The starting design was an 86-residue minibinder that lay against the competence protein ComK with its second and third helices.

ComK target: MKTYRYVITCDTQMLTPAIHEQGGTIVQETTKTLHVYQTPLQIIEENCWRQGYATYKGRIDAARNMLNYQKRVPVVINGKDTACFPTHSPERHECAWVFASHISMLTEEPLSKKLATAVTWNGTRMPLNISLHTAEKQFNRTNNLLRFMQTSHAAN

Starting binder: MSKLEKIIIELYKLVGEVADYIEKNEVNEEIYEKYINKLDEKKFEIDEVIYKEKDPFLLFAVDQVIDLVFDVEEDLFKQYKKNKKQ

Predicted complex (target, then binder):
């Protein structure tokens, strides 16, 4: 573990749970990869209240009330362009968080598994370990939530 | 019946089977992996055909059944974790 507290920035592309016995998160940024002590969900929770005035739970509850998103709910970290979605239920150890503004394209690899890959604007390929339809659903829900928050005078 | 429509119906049936199993039985690791894999296989079948689909009713139906899949996957995981703690 190299870092105790990670601050989500406009360079943050993906938070991936570390598979190693040490745990934590592998953070993909535009130009580098970081290893941090926090779990992906801990990073999300801390950055929700650090970068705004609503907790993670408050933001989830708002999305449920306003858009009827019940499971695998996307999160807007700040109202400008920083929004992400979980790949799985956030309580699962394999759940990663993907930042929608960095995604140029969602595609299947020409491999036998047919799992989705996010291709970023800077050409980084990020395997998502979910089906392409699931990835597209989450991507669309995330962008819809961000747009809704921007037009409905959401607090940030 | 189109291929996509058959897949949607099969996935609804699978969701119901998983929900019924969880209600009546404990979920061990073998059962958890079995059902996750079956659900994933249906998602991959959807991906193979959905790009051709133009019928907005079927596209909506896919979105709806995937919400149910999210529900049962979470319930399946919660029951598995509950049993693992014991």
């Amino acid at each position: 573990m190299k870092t105790y507290r990670y601050v989500i920035t406009c360079d943050t592309q993906m938070l991936t749970p570390a598979i190693h016995e040490q745990g934590g998160t592998i953070v993909q940024e535009t130009t580098k990869t970081l290893h941090v002590y926090q779990t992906p969900l801990q990073i999300i929770e801390e950055n929700c209240w650090r970068q705004g005035y609503a907790t993670y739970k408050g933001r989830i509850d708002a999305a449920r009330n306003m858009l009827n998103y019940q499971k695998r709910v996307p999160v807007v970290i700040n109202g400008k362009d920083t929004a992400c979605f979980p790949t799985h239920s956030p309580e699962r150890h394999e759940c990663a968080w993907v930042f929608a503004s960095h995604i140029s394209m969602l595609t299947e690899e020409p491999l036998s598994k047919k799992l989705a890959t996010a291709v970023t604007w800077n050409g980084t390929r990020m395997p998502l370990n979910i089906s392409l339809h699931t990835a597209e659903k989450q991507f669309n829900r995330t962008n819809n939530l961000l747009r809704f928050m921007q037009t409905s005078h959401a607090a940030n | 019946m189109s291929k996509l429509e058959k897949i949607i119906i099969e996935l609804y049936k699978l969701v119901g089977e998983v929900a019924d199993y969880i209600e009546k039985n404990e979920v061990n690791e073998e059962i958890y992996e079995k059902y996750i894999n079956k659900l994933d296989e249906k998602k991959f079948e959807i991906d193979e055909v959905i790009y051709k689909e133009k019928d907005p009713f079927l596209l909506f139906a896919v979105d709806q059944v995937i919400d149910l899949v999210f529900d049962v996957e979470e319930d399946l995981f919660k029951q598995y974790k509950k049993n693992k703690k014991q």

Every structure described here was computed, and each verdict on binding is a prediction drawn from a modelled interface, not a measurement.

On binder helix 2, D47 hydrogen-bonded to the backbone of ComK's L132 and H133, at the start of a target helix. Beside it, F44 rested on target L115 and S131, and E48 paired with target K114. On helix 3, V62 touched target H133, while D63, I66 and D67 gathered around target K137. Binder F70 lay against ComK's K71, R72, T134 and K137. Farther along, E73 and E74 formed salt bridges with target R72 and K71, respectively, and F77 leaned on target R92. This design was the first template, meaning the best design so far, on which each new mutant was built.

The first mutant, D47N+F70Y, gave a large predicted loss. It could not be placed reliably on ComK, so there were no new contacts to read. One edit removed the charge facing the target backbone, and the other added a hydroxyl to a closely surrounded ring. Either could have been responsible.

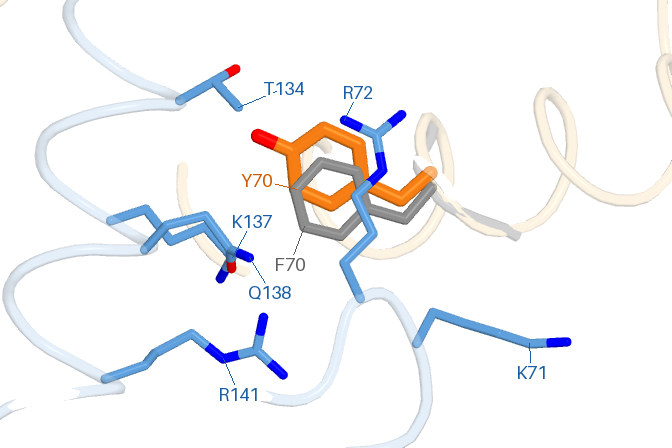
F70Y is overlaid on the template's pose near target K71, R72, T134 and K137, with the old side chain gray, the new one orange and target residues blue. Only one of the repeated predictions is pictured each time, with dashes for its possible hydrogen bonds; the text goes by what most predictions agree on, which may be fewer bonds.

E74N+F77K also brought a large predicted loss, again without a dependable binding position. In the template, E74 had paired with target K71 and F77 had covered target R92. Removing an acid and adding a lysine plausibly made this end of helix 3 a poor match for those positive residues.

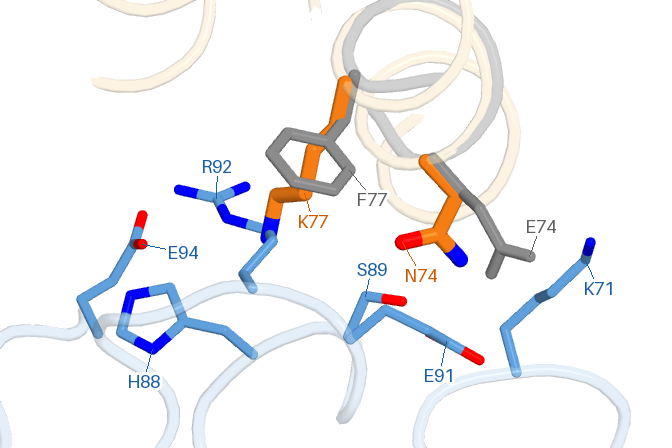
E74N+F77K is laid onto the template's pose beside target K71, E91 and R92.

D47N alone produced a large predicted loss. With no trustworthy placement, the reason had to be inferred from the template. Backbone NH groups at the start of a helix, like those of target L132 and H133, favor a negative partner, and asparagine kept the shape of aspartate but not its charge.

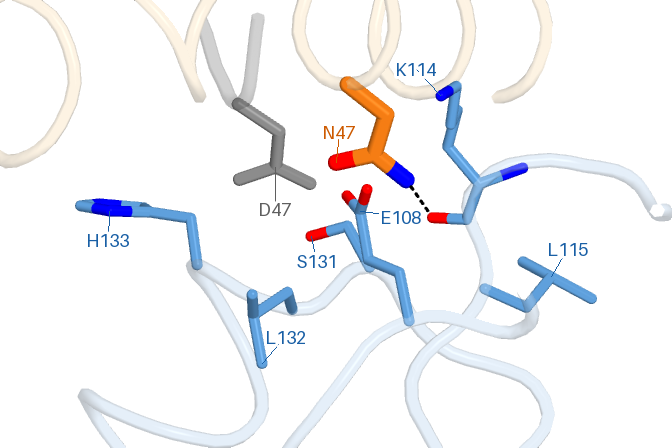
D47N is shown with target E108, S131, L132 and H133.

E48D left predicted binding essentially unchanged, and the template was kept. The shorter acid gave up the salt bridge to target K114 and found no lasting replacement, which suggested that this bridge contributed little.

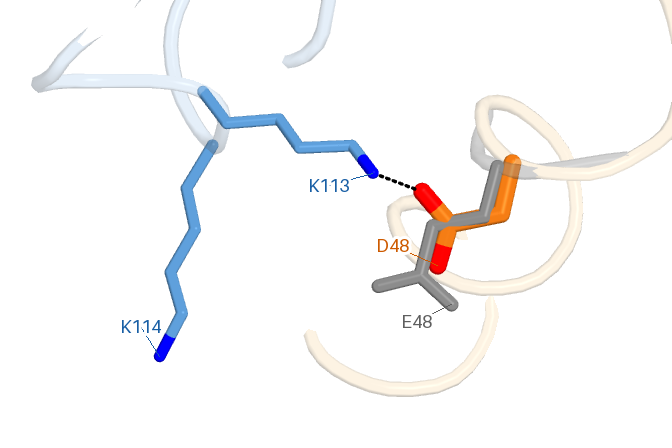
E48D is shown with target K113 and K114.

For E73M+E74Q, the result was a large predicted loss. The two glutamates had formed salt bridges with target R72 and K71, and with both neutralized, the binder's position became uncertain. Charge pairing with this target loop probably mattered, although the share of each acid remained unknown.

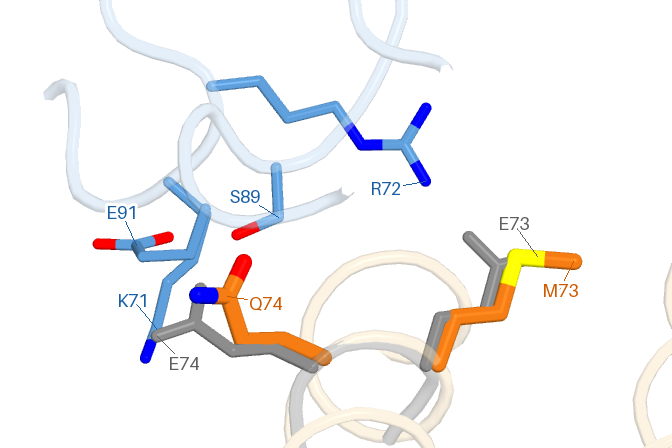
E73M+E74Q is superimposed on the template's pose near target K71 and R72.

K43E+F70Y led to a large predicted loss. Reversing the charge of binder K43 might have eased its repulsion from target R72, but no convincing complex emerged. Suspicion fell on the tyrosine, shared with the first mutant, though neither mutant isolated it.

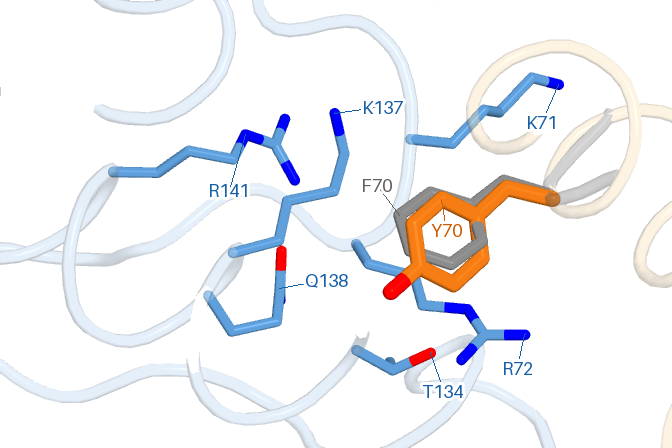
F70Y is laid onto the template's pose among target K71, R72, T134 and K137.

D47N+D67E gave a predicted loss, milder than that of D47N alone. Binder N47 still touched target L132 and hydrogen-bonded to the H133 backbone, but it traded the bond to the L132 backbone for one to target E108. E67 preserved the salt bridge to target K137 and also lay against that side chain, which may have partly offset the cost of the asparagine.

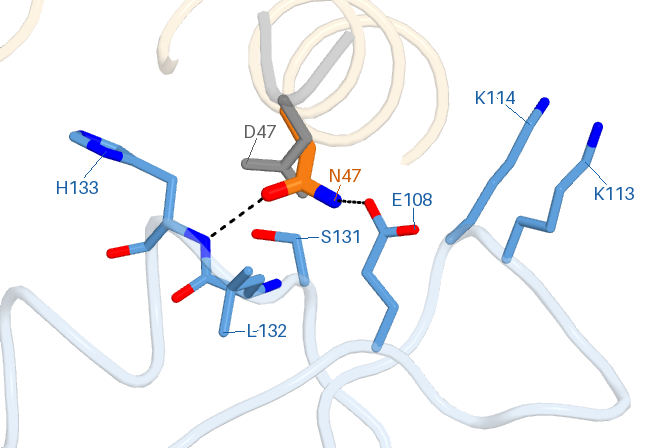
D47N is shown beside target E108, L132 and H133.

D71T+L76V yielded a predicted gain and became the template. Binder T71 touched target K71, as the aspartate had, and position 76 made no persistent contact with ComK before or after. The contacts did not explain the gain, and neither edit could be credited separately.

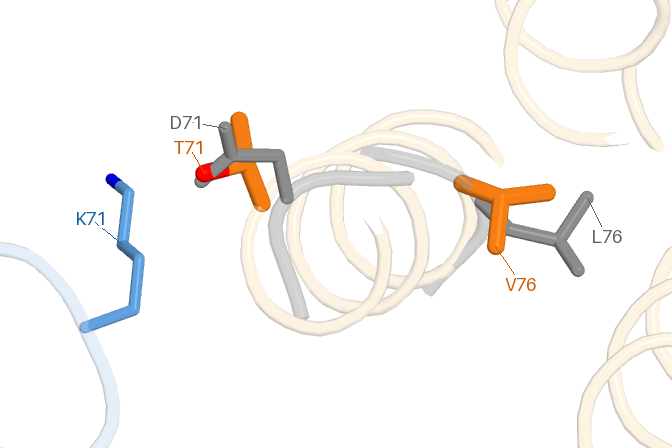
The binder edits D71T+L76V are shown with target K71.

On this new template, E74F+F77Y caused a predicted loss. F74 still rested against target K71 but could not form the salt bridge. Y77 stayed on target R92 while losing the contact that F77 had made with target E91 in this template. The missing charge pair was a plausible cause, in keeping with the earlier mutants that removed E74, although each carried a second edit.

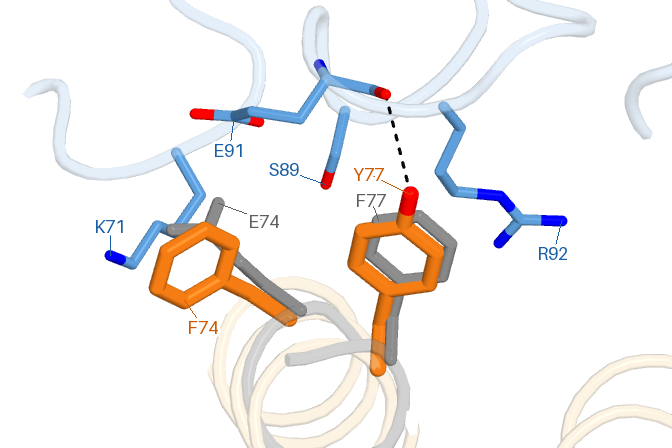
E74F+F77Y is shown with target K71, S89, E91 and R92.

A large predicted loss followed from E41Q+V62Q. Binder E41 had formed a salt bridge with target K114 in the template, whereas Q41 had no regular partner. Q62 replaced valine's packing against target H133 with a hydrogen bond, and binder I66 picked up contact with the same histidine. These additions apparently failed to make up for the lost bridge, the lost nonpolar contact, or both.

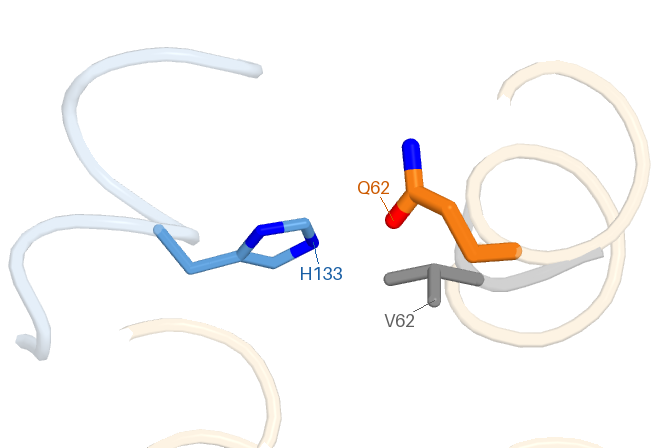
V62Q is shown next to target H133.

F70W delivered a predicted gain and was carried forward. Tryptophan kept the phenylalanine's contacts with target K71, R72, T134 and K137 and also reached Q138, although a backbone hydrogen bond between binder D63 and target K137 disappeared. The broader ring probably filled the site more fully. Lysine and arginine have hydrocarbon stems beneath their charged tips, so even a basic patch can offer good packing to an aromatic group.

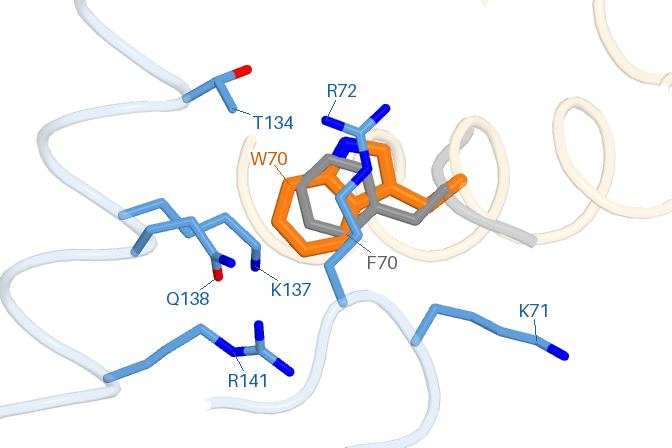
F70W is shown among target K71, R72, T134, K137 and Q138.

With V62A+T71S came a large predicted loss. Alanine no longer reached target H133, while binder S71 only grazed target K71, much as threonine had in this template. Binder Y51 made new contacts with target L132 and E136, which evidently did not compensate.

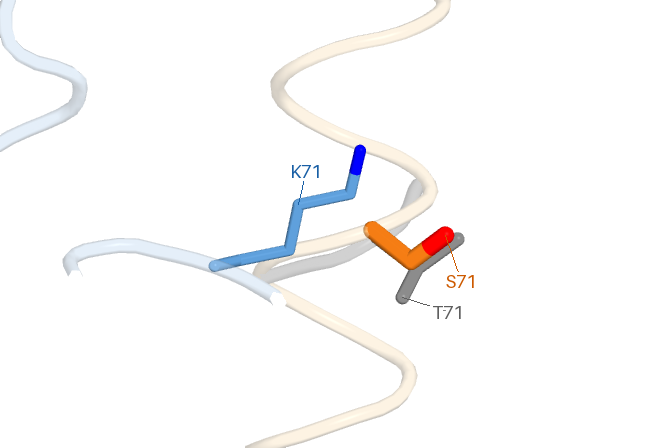
The binder edit T71S is shown with target K71.

T71S by itself made no appreciable difference to predicted binding, so T71 stayed. Both side chains merely brushed target K71. This pointed to V62A as the main cause of the preceding loss, perhaps because it left target H133 less well covered.

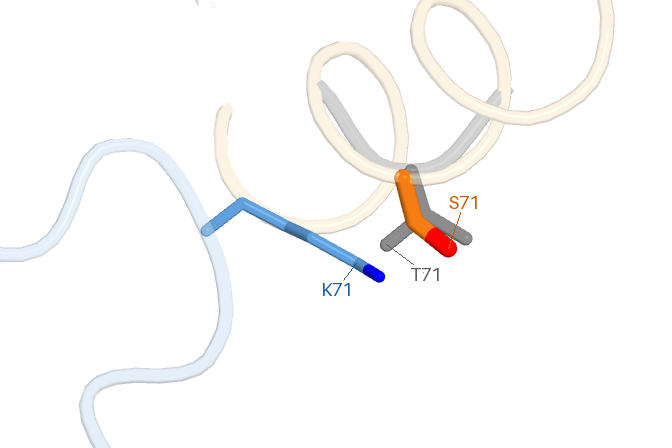
Target K71 is drawn beside the binder edit T71S.

D47S+I66T resulted in a large predicted loss. Serine held the hydrogen bond to the target H133 backbone but let go of L132. T66 still lay against target K137, and it hydrogen-bonded to H133 where isoleucine had packed. The effects spread: binder F44 left target L115 and S131 and met K113, and binder V62 lost H133. Looser packing around the start of the target helix was a reasonable explanation.

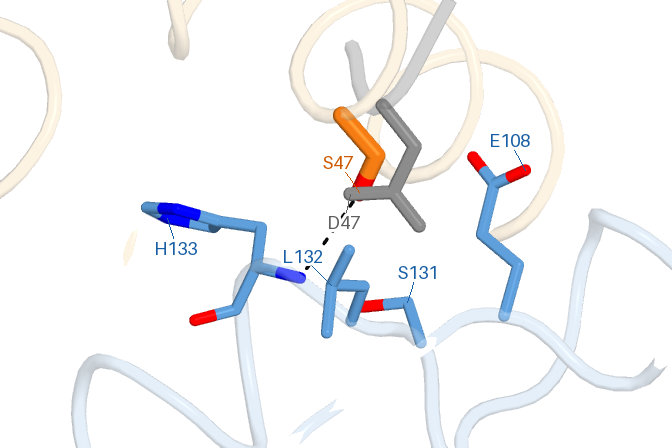
D47S is shown with target E108, S131, L132 and H133.

K43D+F44L produced a predicted gain and became the template. Binder K43 had sat near the like charge of target R72, whereas D43 hydrogen-bonded to target S131 and H133 and nestled against the histidine. L44 kept contact with target K114 and S131 but not L115. Target H133 also gained packing from binder D47 while parting from V62, so that valine contact was not indispensable. Less repulsion and new hydrogen bonds offered a likely explanation, but the two edits were not separated.

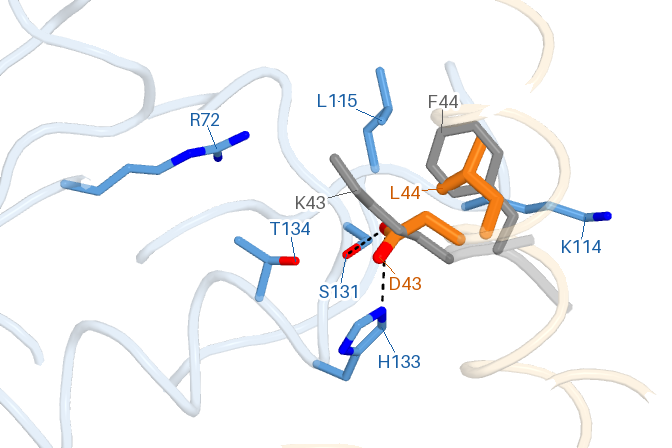
K43D+F44L is shown with target R72, K114, L115, S131 and H133.

D47S+F77L came out about level in predicted binding and was not adopted. Serine again kept only the bond to the target H133 backbone, and L77 covered target E91 and R92 as phenylalanine had. Binder D43 shifted from target H133 to T134 and the S131 backbone, and binder D40 gained a salt bridge with target R92. Having D43 nearby may have made D47 easier to replace, though the accompanying edit also differed from that in the earlier serine mutant.

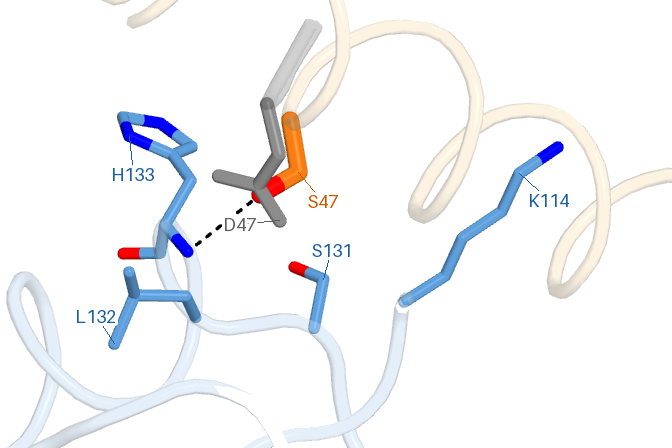
D47S is shown with target K114, S131, L132 and H133.

The best design overall carried K43D+F44L+F70W+D71T+L76V. It showed a large predicted gain over the start, and its interface was modelled with confidence.

Final binder: MSKLEKIIIELYKLVGEVADYIEKNEVNEEIYEKYINKLDEKDLEIDEVIYKEKDPFLLFAVDQVIDLVWTVEEDVFKQYKKNKKQ

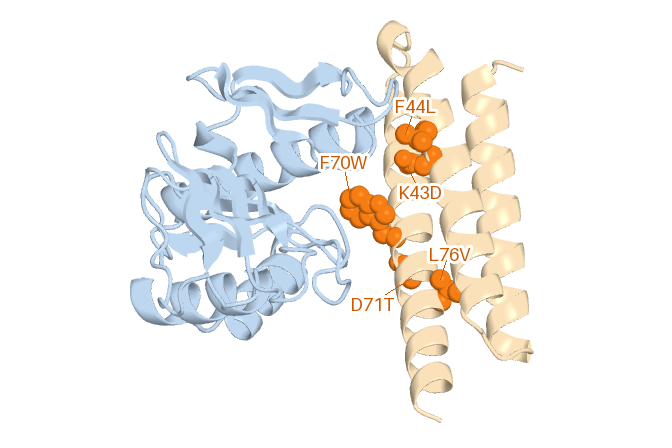
The whole final complex is shown with ComK pale blue, the binder pale orange and the side chains that differ from the start as orange spheres.

Taken together, the predictions favored a binder that met the start of the target helix, around S131 to H133, with short acidic side chains. Binder D43, introduced along with L44, and D47 filled that role. They also favored a broad aromatic at binder position 70, where tryptophan outdid phenylalanine, flanked by acids facing ComK's basic residues: D63 and D67 toward K137, E73 toward R72, and E74 toward K71. Nonpolar binder residues suited the surroundings of target H133, with I46 and I66 touching it and valine retained at 62. At binder position 77, phenylalanine or, in one paired edit, leucine covered target E91 and R92. Binder position 71 accepted threonine or serine, and 48 accepted either acid.

The clearest thing to avoid, by these predictions, was asparagine at binder position 47, followed by alanine at 62. On the weaker evidence of paired edits, they also argued against neutralizing binder E73 and E74, or placing tyrosine at 70, lysine at 77, or polar side chains at 62 and 66.